Student: One glutamate stands out on this target, a HypC/HybG/HupF family hydrogenase formation chaperone from a Chloroflexota bacterium. It is the only target residue that the starting minibinder holds by a salt bridge. Here are both chains.

Target sequence: MCRAEPREVLQLDDGRAQVLYDGEPRWVAANGMPALVPGDYVVVYAGEAIELMDRDEAEDILRFNAQLEQMLEEAST
Starting binder sequence: HHNLSPAELAAEKAEKEAEIPVMKEVVEGLQAEHDALEKLLKADPGSEELQAKTDFVRGGLDQQQLMVKLAEHEVAAMN

A model of the two together, with the target as the first chain:
């Protein structure tokens, strides 16, 4: 089952945003985005930030994904 | 990958386009479940179990809506 996940912006540099991608920093293109700041959440597709996501929505998704991962790990033991 | 033939690209796009209505039906089901849980929670607002179930379903709804958004973006990029 594929699960989409918003990515937290860690820092910005000259048309790029560094995002937390599966626990690791990764640079993505951000040329088409509004002004981003660290702590924003973005939707990433094919190495590009494509949309700014509301913090509450992003946190709901991240919490759900973590809970589901835990449930799946317990089911496989 | 840009090596697909025009026919293969059209088939891939059509397959992805066909997935979106199915994903939206899942969203509709999650929305209805969330609405039902909210009614139950309003009748029993001290229930930690109902609150936890409602929060989990809300997270799943938001996650599925993000999946629809990504799928729609992917289809648009295939033009």

Tutor: That glutamate is the target's E51, and the binder's K69 pairs with it. The contact surface lies along the binder's second helix. F56 rests on the target's F64, Q67 and M71, while L66 sits among A4, E5, V43, M53 and I61. D62 lies close to two target acids, E57 and D60. Both the structures and the verdicts we discuss are a prediction model's view of the interface, not laboratory results.

Student: Take Q63→L first. In the parent sequence, the binder's Q63 lies against the target's R3, I61 and F64. Does a greasier side chain suit that spot?

Tutor: The candidate is predicted to strongly destabilize the complex, so the parent sequence stays. The model finds no dependable placement for L63, so its new contacts are unknown. Perhaps the site misses glutamine's polar group beside charged R3.

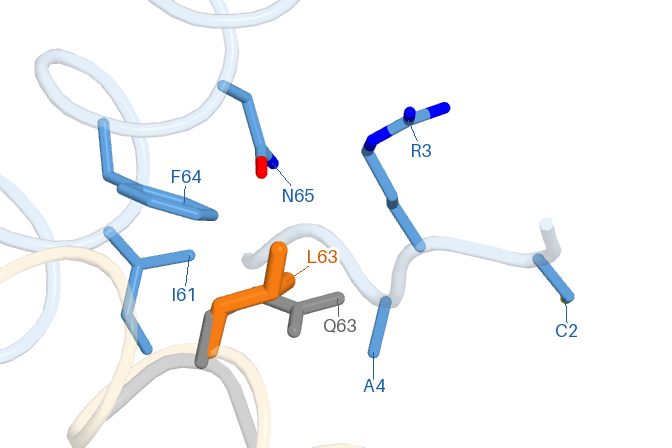
Q63→L on the parent pose, with the old side chain gray, the new one orange and target residues including R3, I61 and F64 blue. Here and below, any dashes link polar atoms that lie close in one sampled model; the discussion ignores those that don't recur across predictions.

Student: Now L66→A + H73→Y. L66 fills the space between the target's A4, E5, V43, M53 and I61, and H73 touches Y45 and I50.

Tutor: Strongly destabilizing, by prediction, and neither mutation is kept. No reliable pose emerges. Alanine is much smaller than leucine and may leave a gap, but the pair can't tell us which mutation does the harm.

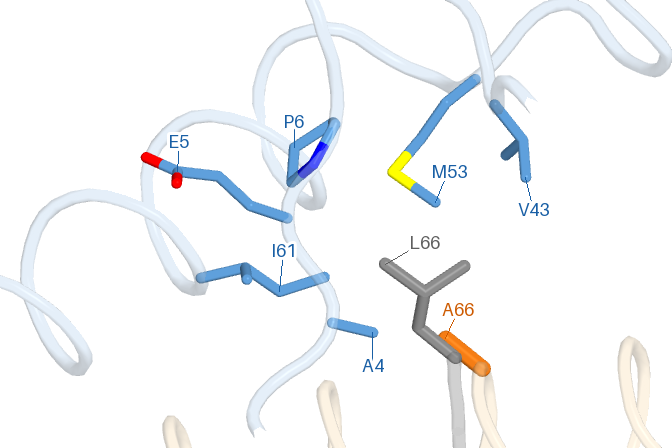
L66→A on the parent pose, near the target's A4, V43, M53 and I61.

Student: What about a milder trim, L66→V + E74→I? The binder's E74 rests against the target's Y45.

Tutor: This candidate, too, is predicted to destabilize the complex strongly, and the parent sequence is unchanged. The new side chains have no trustworthy positions. Valine is still smaller than leucine, which may matter, though E74→I could equally be at fault.

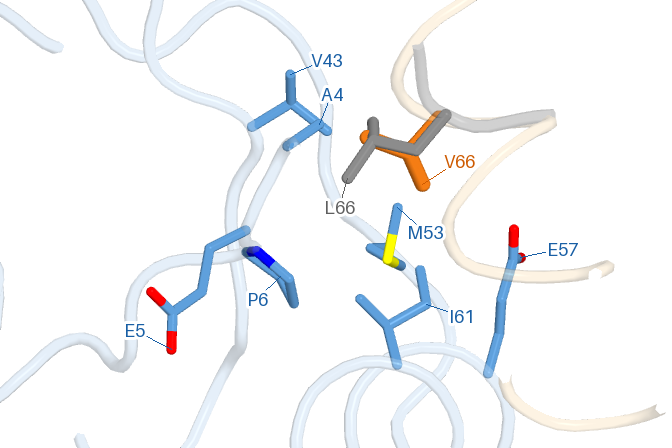
L66→V on the parent pose, near the target's A4, V43, M53 and I61.

Student: Consider F56→Y + R58→K. F56 covers the target's F64, Q67 and M71, while R58 only grazes D60.

Tutor: It is predicted to destabilize the complex, though less severely than the candidates so far. The parent sequence holds. The contacts can't be read with confidence. Tyrosine brings a polar hydroxyl to a largely nonpolar patch, a possible cost, but the mutations aren't separated.

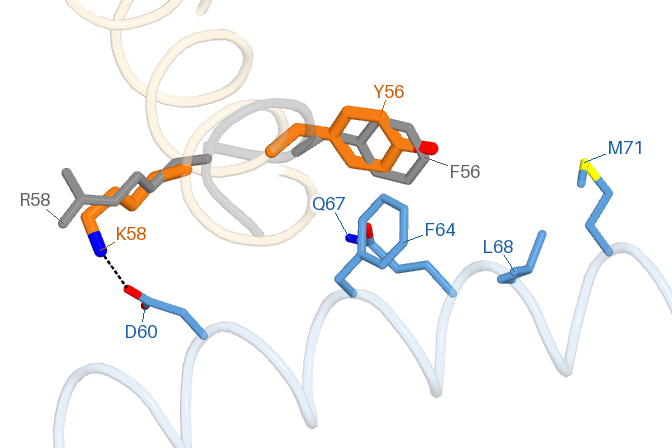
F56→Y + R58→K, near the target's D60, F64, Q67 and M71.

Student: Q63→I + L66→R puts a branched nonpolar residue beside R3, I61 and F64, and a charge where L66 meets A4, E5, V43, M53 and I61.

Tutor: The prediction is strong destabilization, and both mutations are dropped. No clear binding arrangement comes out. Arginine's charge probably sits poorly among the nonpolar residues around position 66, but Q63→I may contribute.

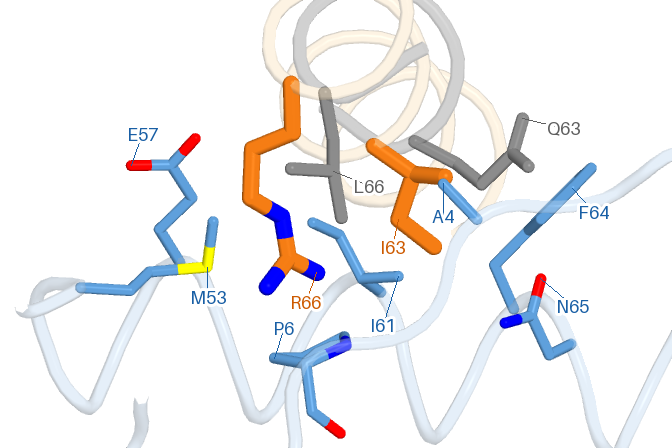
Q63→I + L66→R on the parent pose, near the target's A4, M53, I61 and F64.

Student: Could Q63→L work with a partner, as Q63→L + E74→D? Q63 touches R3, I61 and F64, and E74 touches Y45.

Tutor: The complex is again predicted to be strongly destabilized, and the parent sequence remains. The pose is too uncertain to describe. Q63→L alone already has a result this poor, so the candidate says little about E74→D.

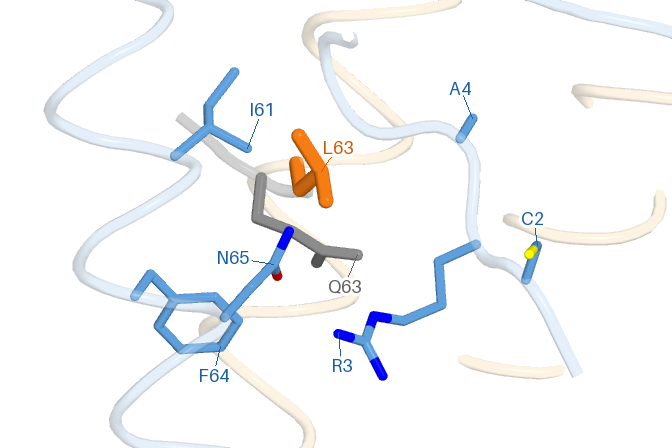
Q63→L, near the target's R3, I61, F64 and N65.

Student: Then Q63→Y + L70→F, two aromatic rings. L70 sits on the target's A4 and V43, and Q63 keeps its place by R3, I61 and F64.

Tutor: Strong destabilization is predicted, and the parent sequence doesn't change. Its contacts can't be trusted. Both rings are bulkier than what they replace, so crowding is plausible, but blame can't be divided.

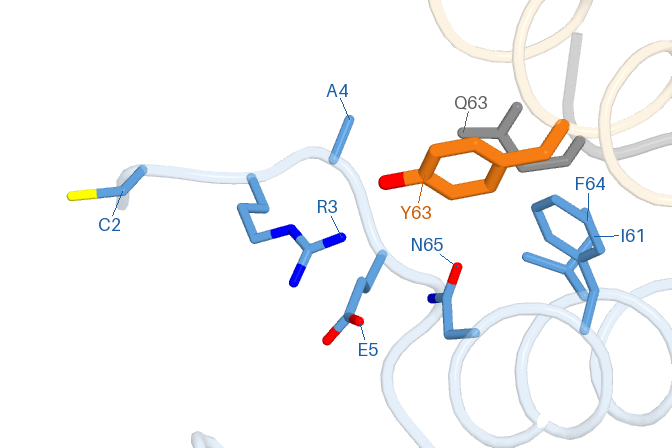
Q63→Y, near the target's R3, A4, I61 and F64.

Student: M67→Q + K69→R changes two neighbors. M67 touches the target's C2 and A4, and K69 holds E51 by its salt bridge.

Tutor: This candidate is predicted to stabilize the complex, so both mutations carry forward. Q67 only brushes R3 and A4, while R69 keeps the bridge to E51 and adds one to E57. The second charge pairing is the likelier help, though the mutations aren't tested apart.

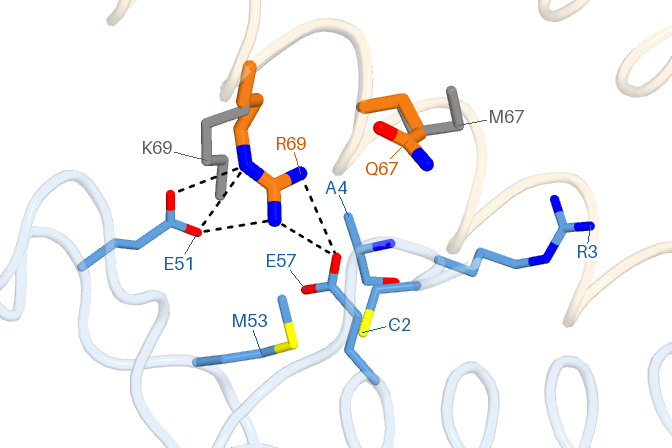
M67→Q + K69→R, near the target's R3, A4, E51 and E57.

Student: With Q67 and R69 in the parent sequence, try D62→P. D62 touches the target's E57 and I61, and its negative charge lies near that of D60.

Tutor: Removing that like charge sounds useful, yet the candidate is predicted to destabilize the complex, and D62 stays. P62 still touches E57 and I61, and L70 gains A4, but the binder's R58 loses a salt bridge with D60. Proline generally fits poorly inside a helix, which may be why.

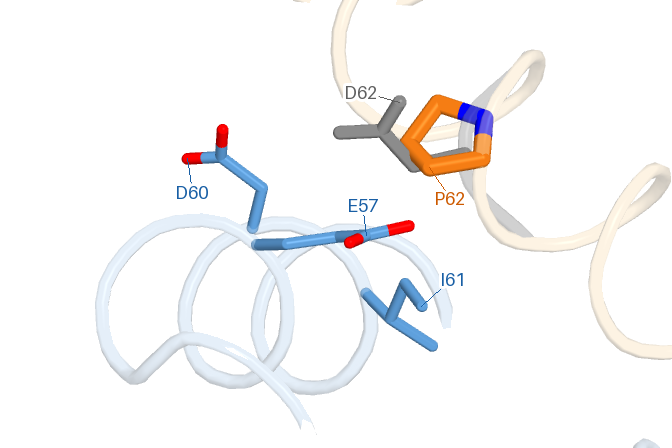
D62→P, near the target's E57, D60 and I61.

Student: R58→M + L66→W takes away the arginine that pairs with D60, though it also sits near the target's like-charged R63. It also puts a large ring where L66 meets A4, V43, M53 and I61.

Tutor: It is predicted to be strongly destabilizing, and neither mutation is adopted. No firm pose supports new contacts. Methionine can't replace arginine's charge, and tryptophan may be too large, but the two effects remain tangled.

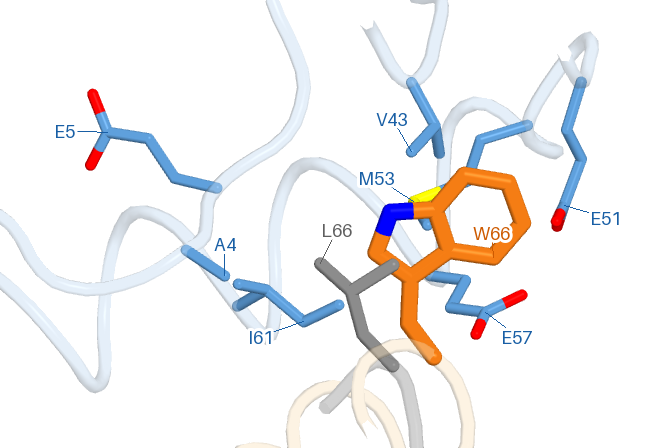
L66→W on the parent pose, near the target's A4, V43, M53 and I61.

Student: R69→Q + E74→N strips charge from both positions. R69 bridges E51 and E57, and E74 rests on Y45.

Tutor: The predicted result is strong destabilization, so R69 and E74 stay. The model gives no settled contacts. Losing the positive charge that faces two target acids is a reasonable explanation, but E74→N isn't ruled out.

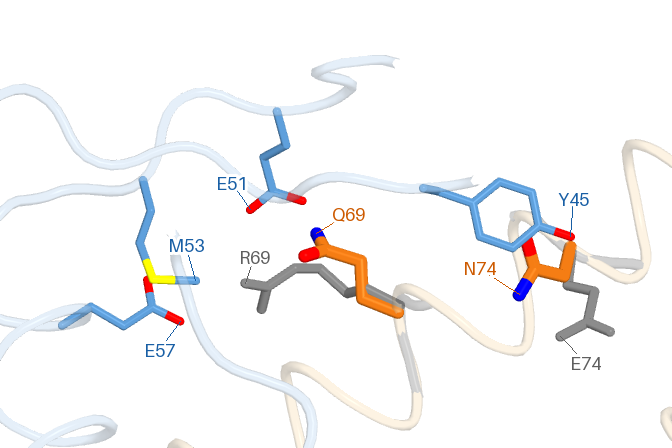
R69→Q + E74→N on the parent pose, near the target's Y45, E51 and E57.

Student: E19→D + Q67→E is gentler. E19, on the first helix, has no steady target contact, and Q67 just brushes R3 and A4.

Tutor: This one is predicted to stabilize the complex, and D19 and E67 join the parent sequence. The side chain of E67 hydrogen-bonds to the backbone of the target's A4, and Q63 gains a hydrogen bond to R3. Those bonds probably help; D19 still touches nothing steadily, but its effect isn't isolated.

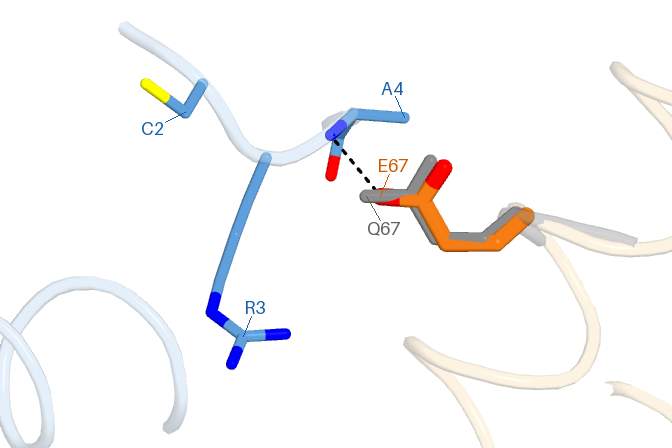
Q67→E, near the target's C2, R3 and A4.

Student: Does Q63→Y fare differently alone? Q63 now hydrogen-bonds to R3 and to the backbone of A4, besides touching R3, I61 and F64.

Tutor: It is predicted to destabilize the complex, and Q63 stays. Y63 lies on R3, A4, I61 and F64, and L70 gains A4, but both of glutamine's hydrogen bonds are gone. Their loss likely outweighs the added contact.

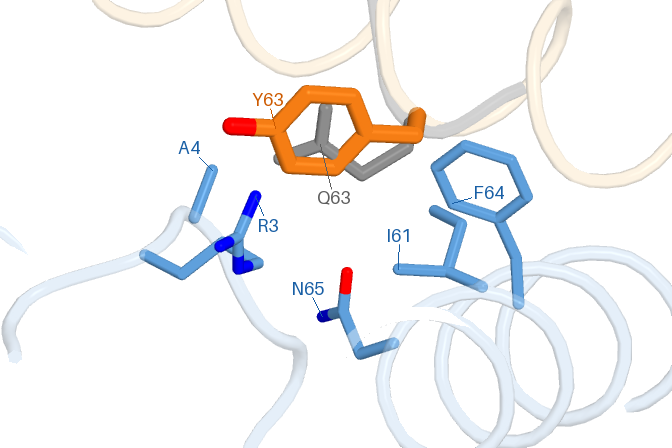
Q63→Y, near the target's R3, A4, I61 and F64.

Student: What of G60→A + E67→N? G60 scarcely reaches the target's F64, while E67 bonds to A4's backbone.

Tutor: The candidate is predicted to strongly destabilize the complex, and the parent sequence is kept. A60 gains F64, but N67 merely grazes A4. Q63's hydrogen bond shifts from R3 to N65, and L66 loses E5, while D62 gains D60 and L70 gains A4. Losing E67's bond is a likely cost, as asparagine is shorter and uncharged.

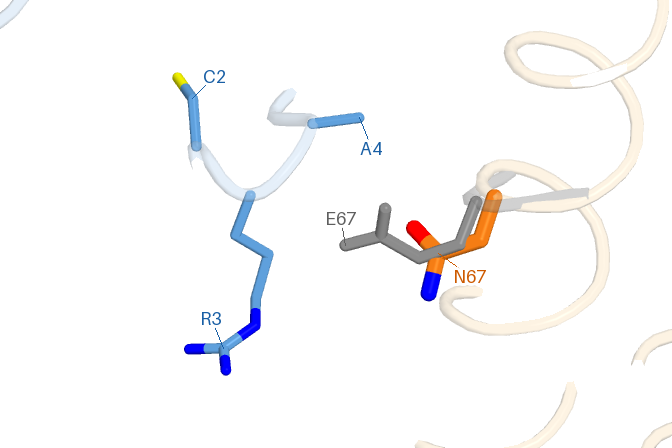
E67→N, near the target's C2, R3 and A4.

Student: R58→Q + Q63→F touches two busy positions. R58 bridges D60 near R63, and Q63 bonds to R3 and A4's backbone while resting on I61 and F64.

Tutor: Strong destabilization is the prediction, and both original residues remain. The new pose is unreliable. Glutamine lacks the charge to pair with D60, and phenylalanine can't hydrogen-bond through its side chain; either could account for it.

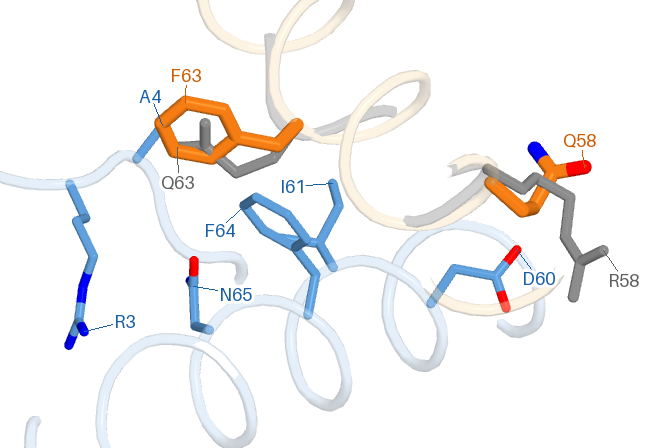
R58→Q + Q63→F, near the target's R3, D60, I61 and F64.

Student: G60→A on its own, then, where glycine scarcely meets F64?

Tutor: It is predicted to destabilize the complex, and G60 is retained. A60 rests more fully on F64, so the contacts don't explain the loss. Since the pair with E67→N does worse still, that second mutation probably adds harm of its own.

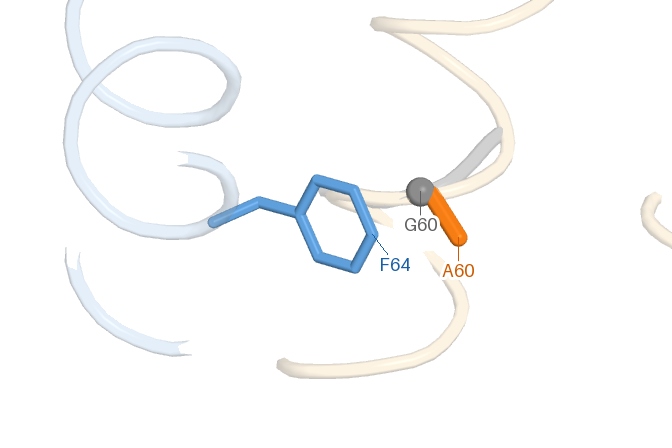
G60→A, near the target's F64.

Student: D62→R reverses a charge. D62 touches E57 and I61, with D60's like charge nearby.

Tutor: The complex is predicted to be stabilized, and R62 enters the parent sequence. It touches E57, D60 and I61 and forms a salt bridge with D60. Turning repulsion into attraction is the likely reason, and here the mutation stands alone.

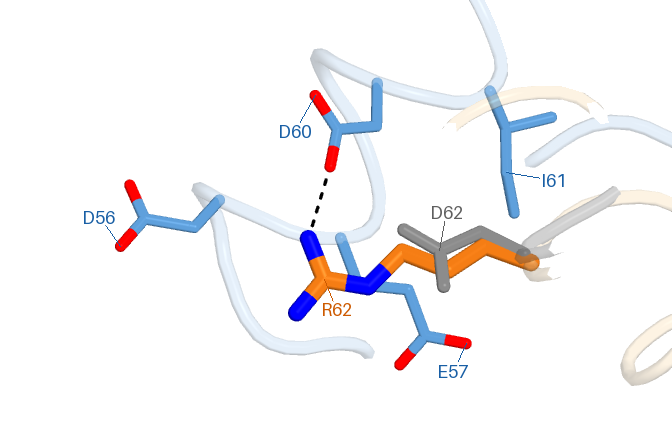
D62→R, near the target's D56, E57, D60 and I61.

Student: Against this parent sequence, try Q63→I alone. Q63 rests on R3, I61 and F64 and bonds to A4's backbone.

Tutor: It is predicted to strongly destabilize the complex, and Q63 stays. I63 keeps I61 and F64 but loses R3 and the bond to A4. E67 loses its bond to A4 too, although R69 gains contact with E51. Isoleucine's nonpolar side chain can't supply the missing hydrogen bond.

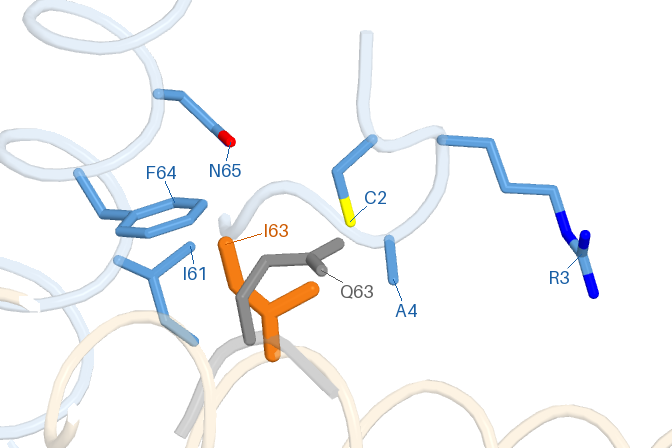
Q63→I, near the target's R3, A4, I61 and F64.

Student: Which sequence is the overall best?

Tutor: The one carrying E19→D, D62→R, M67→E and K69→R, predicted to be strongly stabilized relative to the start.

Final binder sequence: HHNLSPAELAAEKAEKEADIPVMKEVVEGLQAEHDALEKLLKADPGSEELQAKTDFVRGGLRQQQLEVRLAEHEVAAMN

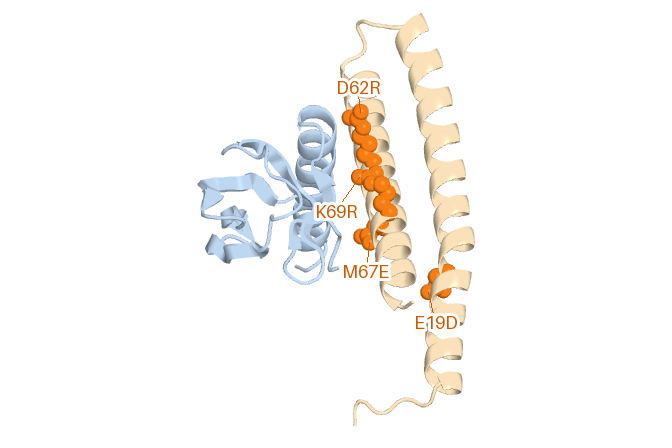
The whole final complex, with the target pale blue, the binder pale orange and the side chains that differ from the start as orange spheres.

Student: So what does this target want from a binder?

Tutor: The predictions favor positive charge facing its acidic patch. R62 pairs with D60, the best-isolated lesson, and R69 pairs with E51 and E57. R58 also pairs with D60, though its replacements are only tested in pairs. At 62, avoid a negative charge or proline.

Near R3 and A4, they favor polar side chains. Q63 is the clearest case: leucine, isoleucine and tyrosine each do worse alone, and phenylalanine does worse in a pair. E67 suits A4's backbone, with the caution that it arrives alongside E19→D.

The nonpolar contacts appear to want a close fit. Keep L66 among A4, V43, M53 and I61, and F56 against F64 and M71. Smaller, larger or charged replacements at 66 all accompany losses, but never alone. Keep G60 small, even though the contacts don't say why. L70, H73 and E74 complete the surface around V43, Y45 and I50; their mutations come only in losing pairs, so keeping them is cautious advice, not a proven rule.